# A minibinder on the strand edge of an acyl-CoA thioesterase

The binder covers an exposed β-strand edge, the loops around it and a small patch of helix on an acyl-CoA thioesterase from Cellvibrionaceae. All structures and changes in binding described here are computed predictions, and none is a measurement.

The target sequence: MLQPVAGQKIISETRMQIPFFDVDSLNIVWHGNYCKYFEVARCELLDKIGYDYTTMRDTGFAFPIVEMKIKYILPLRFQQNVLVRVELLEWEHRLKCDYKILDAETLAVHTTATSIQAAVALGDQHLQLVCPSVFTDKVAQYQMKLAEGALQ

The 78-residue starting design: GKFKVNFFSYPSSSEDDDEFILRVRLNKKGNVVFRLTVKRGGRVFMAVAVVPAEYKDEALEEFLEIVESYIYEELKKQ

The predicted pose of the binder on its target:
Amino acid sequence: MLQPVAGQKIISETRMQIPFFDVDSLNIVWHGNYCKYFEVARCELLDKIGYDYTTMRDTGFAFPIVEMKIKYILPLRFQQNVLVRVELLEWEHRLKCDYKILDAETLAVHTTATSIQAAVALGDQHLQLVCPSVFTDKVAQYQMKLAEGALQ
Amino acid sequence: GKFKVNFFSYPSSSEDDDEFILRVRLNKKGNVVFRLTVKRGGRVFMAVAVVPAEYKDEALEEFLEIVESYIYEELKKQ
Repeated sequence: MLQPVAGQKIISETRMQIPFFDVDSLNIVWHGNYCKYFEVARCELLDKIGYDYTTMRDTGFAFPIVEMKIKYILPLRFQQNVLVRVELLEWEHRLKCDYKILDAETLAVHTTATSIQAAVALGDQHLQLVCPSVFTDKVAQYQMKLAEGALQ
Repeated sequence: GKFKVNFFSYPSSSEDDDEFILRVRLNKKGNVVFRLTVKRGGRVFMAVAVVPAEYKDEALEEFLEIVESYIYEELKKQ
């Protein structure tokens, strides 16, 4: 029986600049637009894992959001450069991510969030109680790559 | 097709940071239920919509836009 490999965090950062169109008349980003920033960052992480949108579709699944919680600590402003940090926390039953939005220069935390996605089979729209093995195998392979890189 | 969004709001009793909490679930009838709670401008806004499952992907974006517009208009009255 193999022992669990000491895990490195499955994490990615995406640099973004807050676009004009996302800002309301008070020069503050609308709350709902944060989901778009998180989606971009999550897609970049999933691409590194090898399970991007194309792979999801090709393997017959969608992963709709079933929960999103966002806490706004400091407002985001037009043209602000930020780092959107995403960490994959769970992948066995649900796809759960943790997020931070940081000012790209000061690293001050502006936003924290969590998302939960559930797998749905595209053919019959049935909710899957566990994530598909095609996804969880990709995560395990990625973990192995991270562990190998840390030793070398 | 449009769907109806039910709104409710009240003054916030908390000094905690502003929040956005979206939950999406399937009810027993097979419809998708969107529940959104937004704390902003000293108020808590709650929005609920029920849509047929076949519209869920298109409906979520529309739901968020409707709620954003509603909250914006409500905060302007302050």

The binder's second strand pairs with the target's Val66, Met68 and Ile70 through backbone hydrogen bonds. Its third strand meets target His31, and its helix lies against target Trp30. Each variant is made from, and compared with, the working design, meaning the best so far.

## The pairing strand and its neighbours

What comes of mutating arginine 23 to histidine and glutamate 68 to phenylalanine? The variant is predicted to bind much more weakly, and it is dropped. On the binder's strand, Arg23 forms a salt bridge with target Glu67, while in the helix Glu68 rests against target Trp30. Histidine is shorter and mostly neutral, and phenylalanine is bulky and rigid, so either might upset the fit. The variant cannot be placed reliably on the target, leaving the cause open.

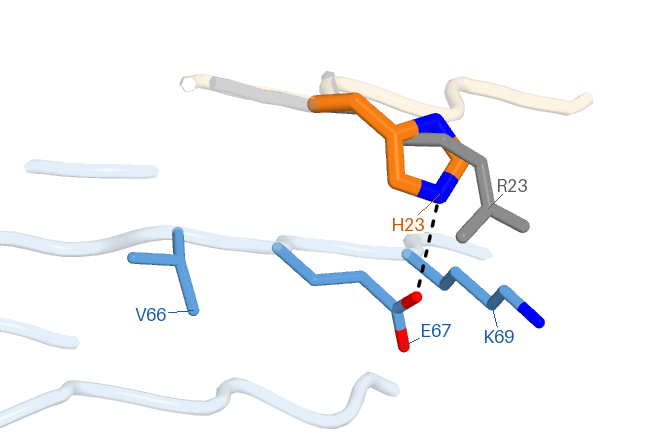
Arginine 23 to histidine near target Val66, Glu67 and Lys69, with the old side chain gray, the new one orange and target residues blue. The close-ups each come from a single predicted structure, whose polar contacts are dashed; the text follows the consensus of the predictions, so the two can differ.

How does the design take isoleucine 21 to tryptophan with leucine 22 to tryptophan? Predicted binding is far weaker, so neither is kept. Binder Ile21 lies against target Lys69, and Leu22 hydrogen-bonds through its backbone to target Met68. Adjacent indole rings add bulk to both faces of the strand and may hinder pairing, but no trustworthy complex emerges to show it.

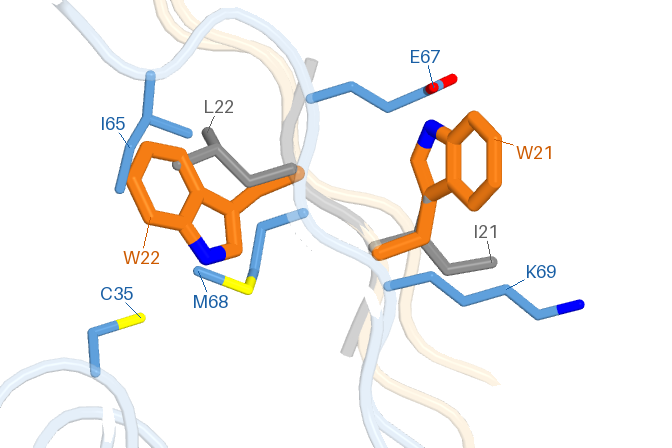
Tryptophans at binder positions 21 and 22, with target Cys35, Ile65, Glu67, Met68 and Lys69.

And leucine 22 to valine, together with lysine 39 to isoleucine? This variant is also set aside, being predicted to bind much more weakly. Valine could in principle keep the backbone bond to target Met68, and Lys39, on the binder's third strand, only grazes target His31. The old contacts do not explain the loss, and the new arrangement is uncertain.

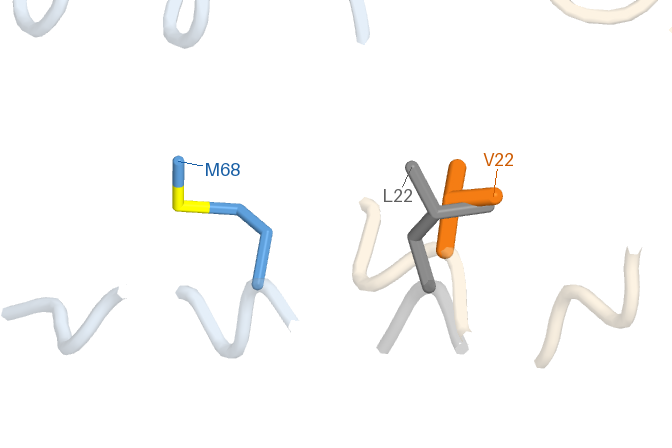
Leucine 22 to valine beside target Met68, with the variant laid onto the earlier design's pose.

## The helix and the far end of the strand

What follows from valine 24 to methionine and isoleucine 71 to alanine? The pair is predicted to bind more weakly and is not retained. Binder Met24 keeps the backbone bond to target Val66, but its longer side chain lies against Ile65 instead of Val66. In the helix, Ala71 loses the contact Ile71 makes with target Trp30, and binder Tyr72 gives up its hydrogen bond to target Ser25. Less nonpolar cover for Trp30 is a plausible cost, though the mutations cannot be separated.

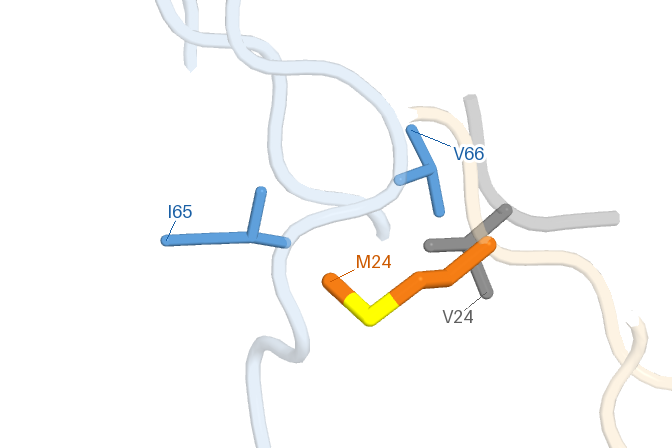
Valine 24 to methionine, with target Ile65 and Val66.

What does tyrosine 72 to lysine do alone? Binding is predicted to weaken, and the working design stays as it is. In the binder's helix, Tyr72 leans on target Ser25 and hydrogen-bonds to it. The flexible lysine merely brushes target Asp24, so here it seems to offer little in exchange.

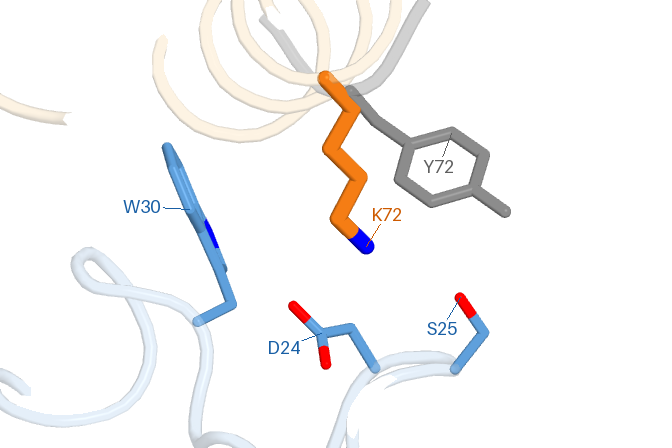
Tyrosine 72 to lysine, with target Asp24, Ser25 and Trp30.

How about leucine 22 to phenylalanine with valine 24 to alanine? The variant is predicted to bind more weakly and is left behind. The original residues hydrogen-bond to the backbone of target Met68 and Val66. Now the binder sits differently, and neither position keeps a lasting contact. Alanine favors strands less than valine does, and phenylalanine needs more room than leucine, so either could disturb the pairing.

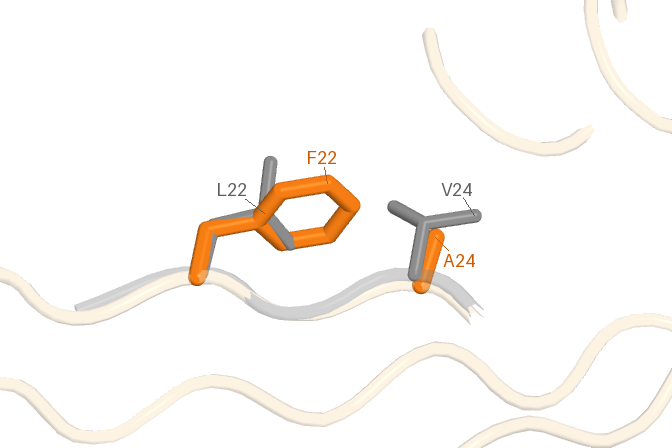
Leucine 22 to phenylalanine and valine 24 to alanine, with the old binder laid onto the new pose and no target residue near enough to draw.

What if lysine 56 to arginine accompanies tyrosine 72 to lysine? This combination is predicted to bind more tightly and becomes the working design. In the binder's helix, Lys56 only skims target Gln125, whereas Arg56 settles against Pro64, a ring that suits arginine's flat guanidinium group. Lys72 now trades target Ser25 for Trp30, where its hydrocarbon stem can lie along the indole. Since Lys72 alone is unfavorable, Arg56 appears to make the difference, though it is never tried with Tyr72.

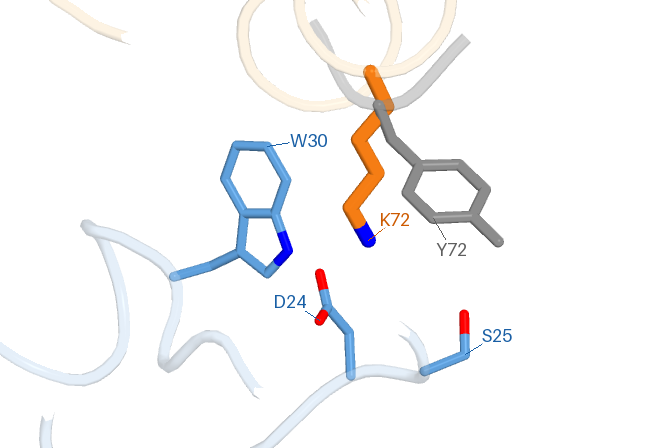
Tyrosine 72 to lysine in this variant, with target Asp24, Ser25 and Trp30.

Where does glutamate 68 to methionine lead? It is predicted to bind far more weakly, and glutamate stays. Binder Glu68 rests against target Trp30, and methionine would seem a natural partner for that ring. Yet the binder shifts to another pose, in which its Met68 has no stable contact. In this sequence, the glutamate may help set the binder's orientation.

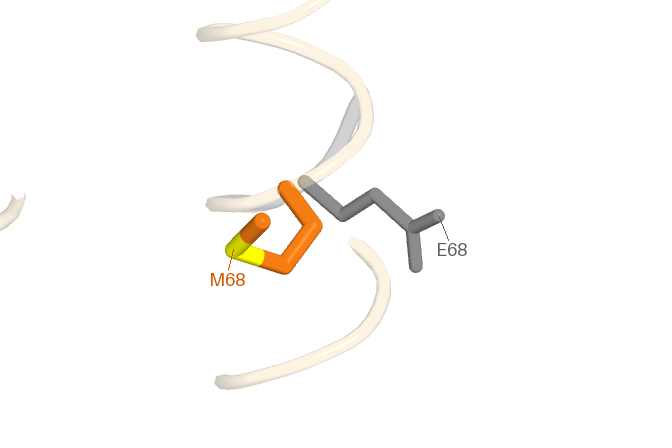
Glutamate 68 to methionine, with the old binder laid onto the new pose and no target residue within drawing range.

What about glutamate 68 to leucine? Much weaker binding is again predicted, so this mutation is dropped too. The binder moves, and the branched, nonpolar leucine fails to inherit the contact with target Trp30. Added hydrophobicity at this position is apparently not enough.

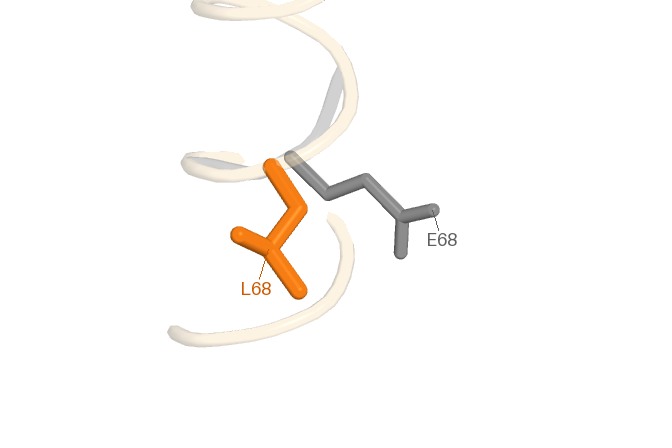
Glutamate 68 to leucine, with the old binder laid onto the new pose and no target residue close enough to show.

## Along the strands and around target Trp30

What is the effect of isoleucine 21 to serine? The variant is predicted to bind much more weakly and is discarded. Binder Ile21 lies against target Lys69, whose long stem offers a nonpolar surface. Small, polar serine would cover less of it and support the strand less well. This remains an inference, because no dependable pose is found.

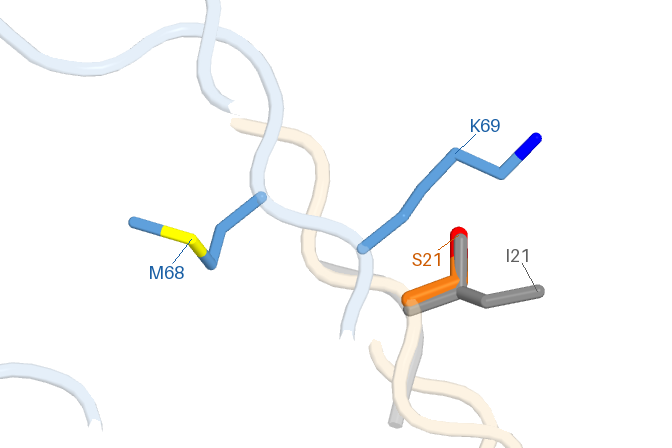
Isoleucine 21 to serine near target Met68 and Lys69, with the variant laid onto the earlier design's pose.

Does leucine 26 to isoleucine matter? Predicted binding is about the same, and leucine remains. The position lies farther along the binder's pairing strand, and neither side chain touches the target consistently, which fits the neutral result.

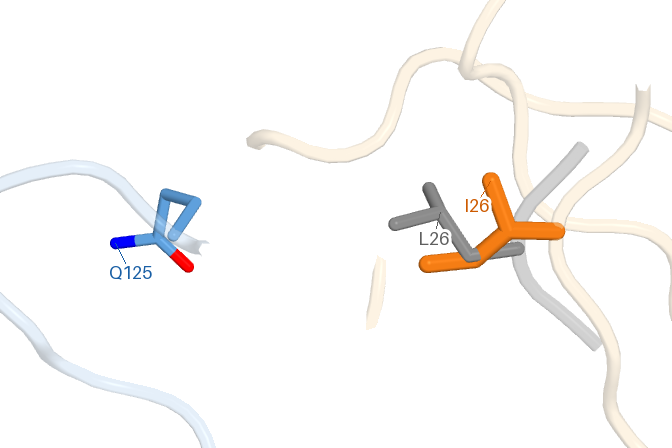
Leucine 26 to isoleucine, with target Gln125.

How does glutamate 68 to alanine fare? Binding is predicted to be far weaker, so the working design is unchanged. Alanine is too short to reproduce the way binder Glu68 lies against target Trp30, and the complex becomes uncertain. Since the longer methionine and leucine also do poorly here, lost length alone is unlikely to explain the pattern.

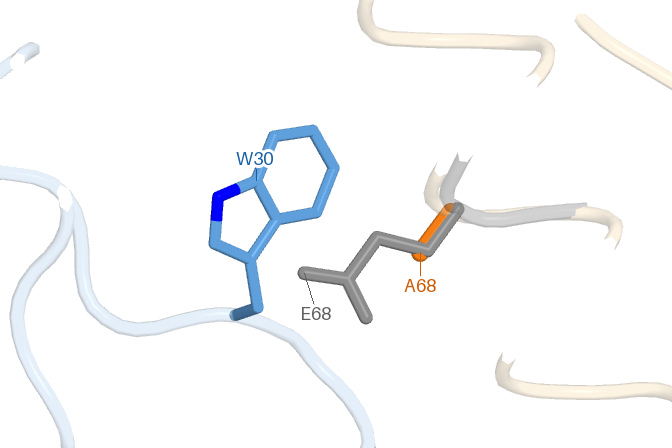
Glutamate 68 to alanine near target Trp30, with the variant laid onto the earlier design's pose.

What does arginine 40 to valine bring? The variant is predicted to bind more tightly and takes over as the working design. On the binder's third strand, Arg40 by now lies against target Ile28, its original salt bridge to target Asp24 already gone. Val40 sits against target His31 instead. Binder Asp18 also gains a hydrogen bond and close contact with His31, and binder Phe20 reaches target Gly32. The compact valine probably lets these residues close in around the histidine.

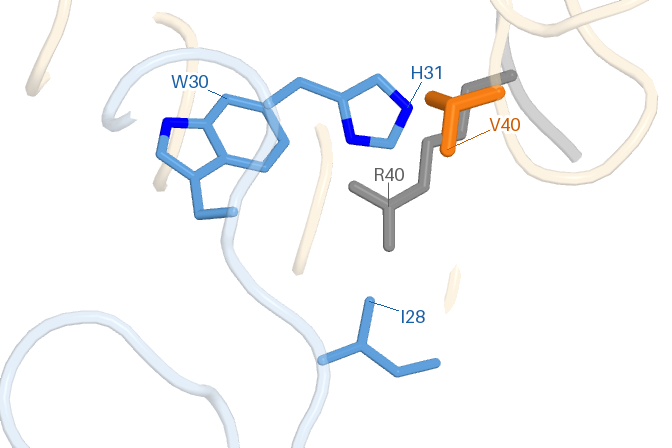
Arginine 40 to valine, with target Ile28, Trp30 and His31.

## The binder's loop, strand and helix together

What happens with aspartate 17 to glutamate, aspartate 18 to glutamate, glutamate 19 to lysine and phenylalanine 20 to tyrosine? Together they are predicted to bind much more weakly, and none is carried forward. Binder Asp17 touches target Lys71 and Tyr72, Asp18 hydrogen-bonds to His31 and the Tyr72 backbone, and Glu19 makes only glancing contact. Binder Phe20 nestles among target His31, Gly32, Cys35, Met68, Ile70 and Tyr72. A hydroxyl may suit that largely nonpolar pocket poorly, and a longer acid at position 18 may overshoot the histidine. Without a credible pose, no single mutation can be blamed.

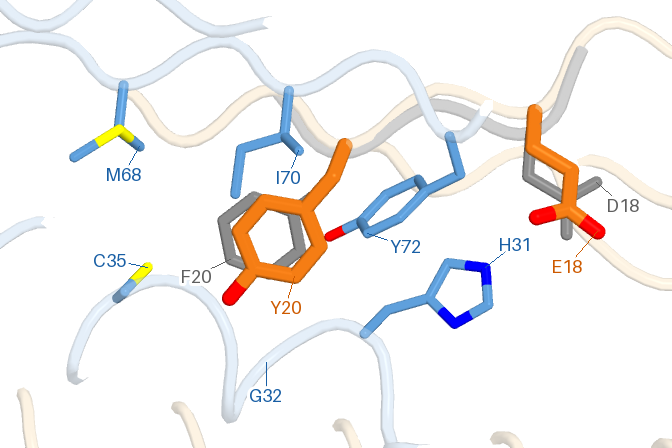
Phenylalanine 20 to tyrosine and aspartate 18 to glutamate, laid onto the earlier design's pose, with target His31, Gly32, Cys35, Met68, Ile70 and Tyr72.

What changes with isoleucine 71 to valine? Predicted binding is essentially unaltered, and isoleucine stays. From the binder's helix, both branched side chains reach target Trp30, so the extra carbon seems dispensable.

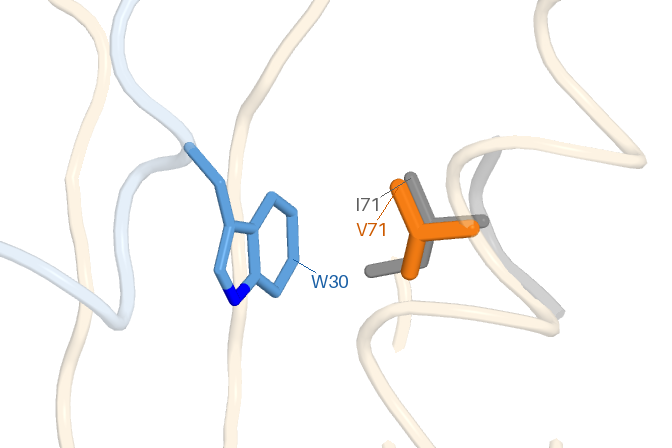
Isoleucine 71 to valine beside target Trp30.

What results from aspartate 17 to proline, arginine 23 to tryptophan, glutamate 68 to methionine and serine 69 to aspartate? The variant is predicted to bind more tightly, and all of these mutations enter the working design. Binder Trp23 lies against target Glu67, giving up arginine's salt bridge but also its like-charge encounter with target Lys69. Binder Met68 exchanges the glutamate's hydrogen bond to target Trp30 for broader contact across Trp30, His31 and Gly32. Pro17 has only a light hold on the target compared with Asp17, and position 69 stays out of steady contact.

Elsewhere, binder Leu22 gains side-chain contact with target Met68, Arg25 hydrogen-bonds to the target Val66 backbone, and Leu75 reaches target Trp30, while Phe20 loses Gly32. The credit cannot be divided. Methionine at binder position 68 is unfavorable on its own in the earlier sequence, so its fit probably depends on Val40 or the accompanying mutations.

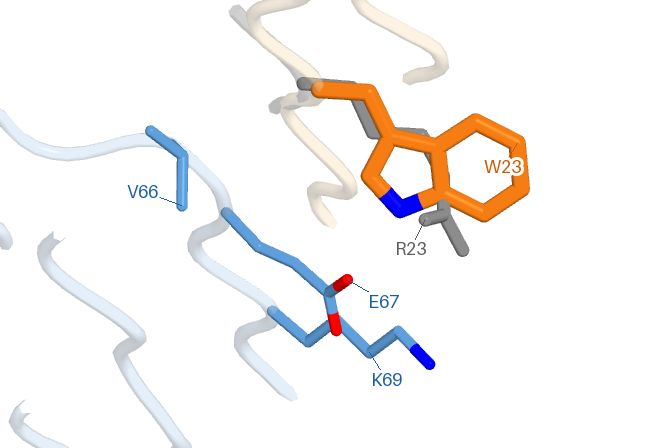
Arginine 23 to tryptophan, with target Val66, Glu67 and Lys69.

## The whole interface

This last variant is the best overall, with a confidently modelled interface, and it is predicted to bind much more tightly than the starting design. It carries Pro17, Trp23, Val40, Arg56, Met68, Asp69 and Lys72.

Its sequence: GKFKVNFFSYPSSSEDPDEFILWVRLNKKGNVVFRLTVKVGGRVFMAVAVVPAEYRDEALEEFLEIVMDYIKEELKKQ

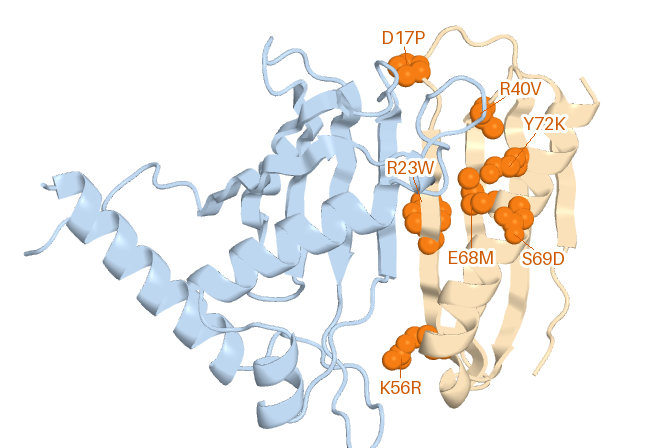
The final complex, with the target pale blue, the binder pale orange and side chains that differ from the start as orange spheres.

What does this target want from a binder? The predictions favor a strand paired through binder positions 20, 22 and 24 with target Ile70, Met68 and Val66. They keep an aromatic Phe20 in the nonpolar pocket and aliphatic side chains at 21, 22 and 24. Trp23 lies against target Glu67, and Arg25 supplies a salt bridge to it. Target His31 is best met by the short, hydrogen-bonding Asp18 and the compact Val40, and target Pro64 by Arg56. Target Trp30 is covered by hydrocarbon from the binder's Met68, Lys72, Leu75 and either isoleucine or valine at 71.

The predictions argue against serine at binder position 21, the tested combinations that alter Leu22 or Val24, and wholesale changes to residues 17 to 20. They also discourage replacing binder Glu68 or Tyr72 in isolation, since changes at those positions are favored only alongside other mutations.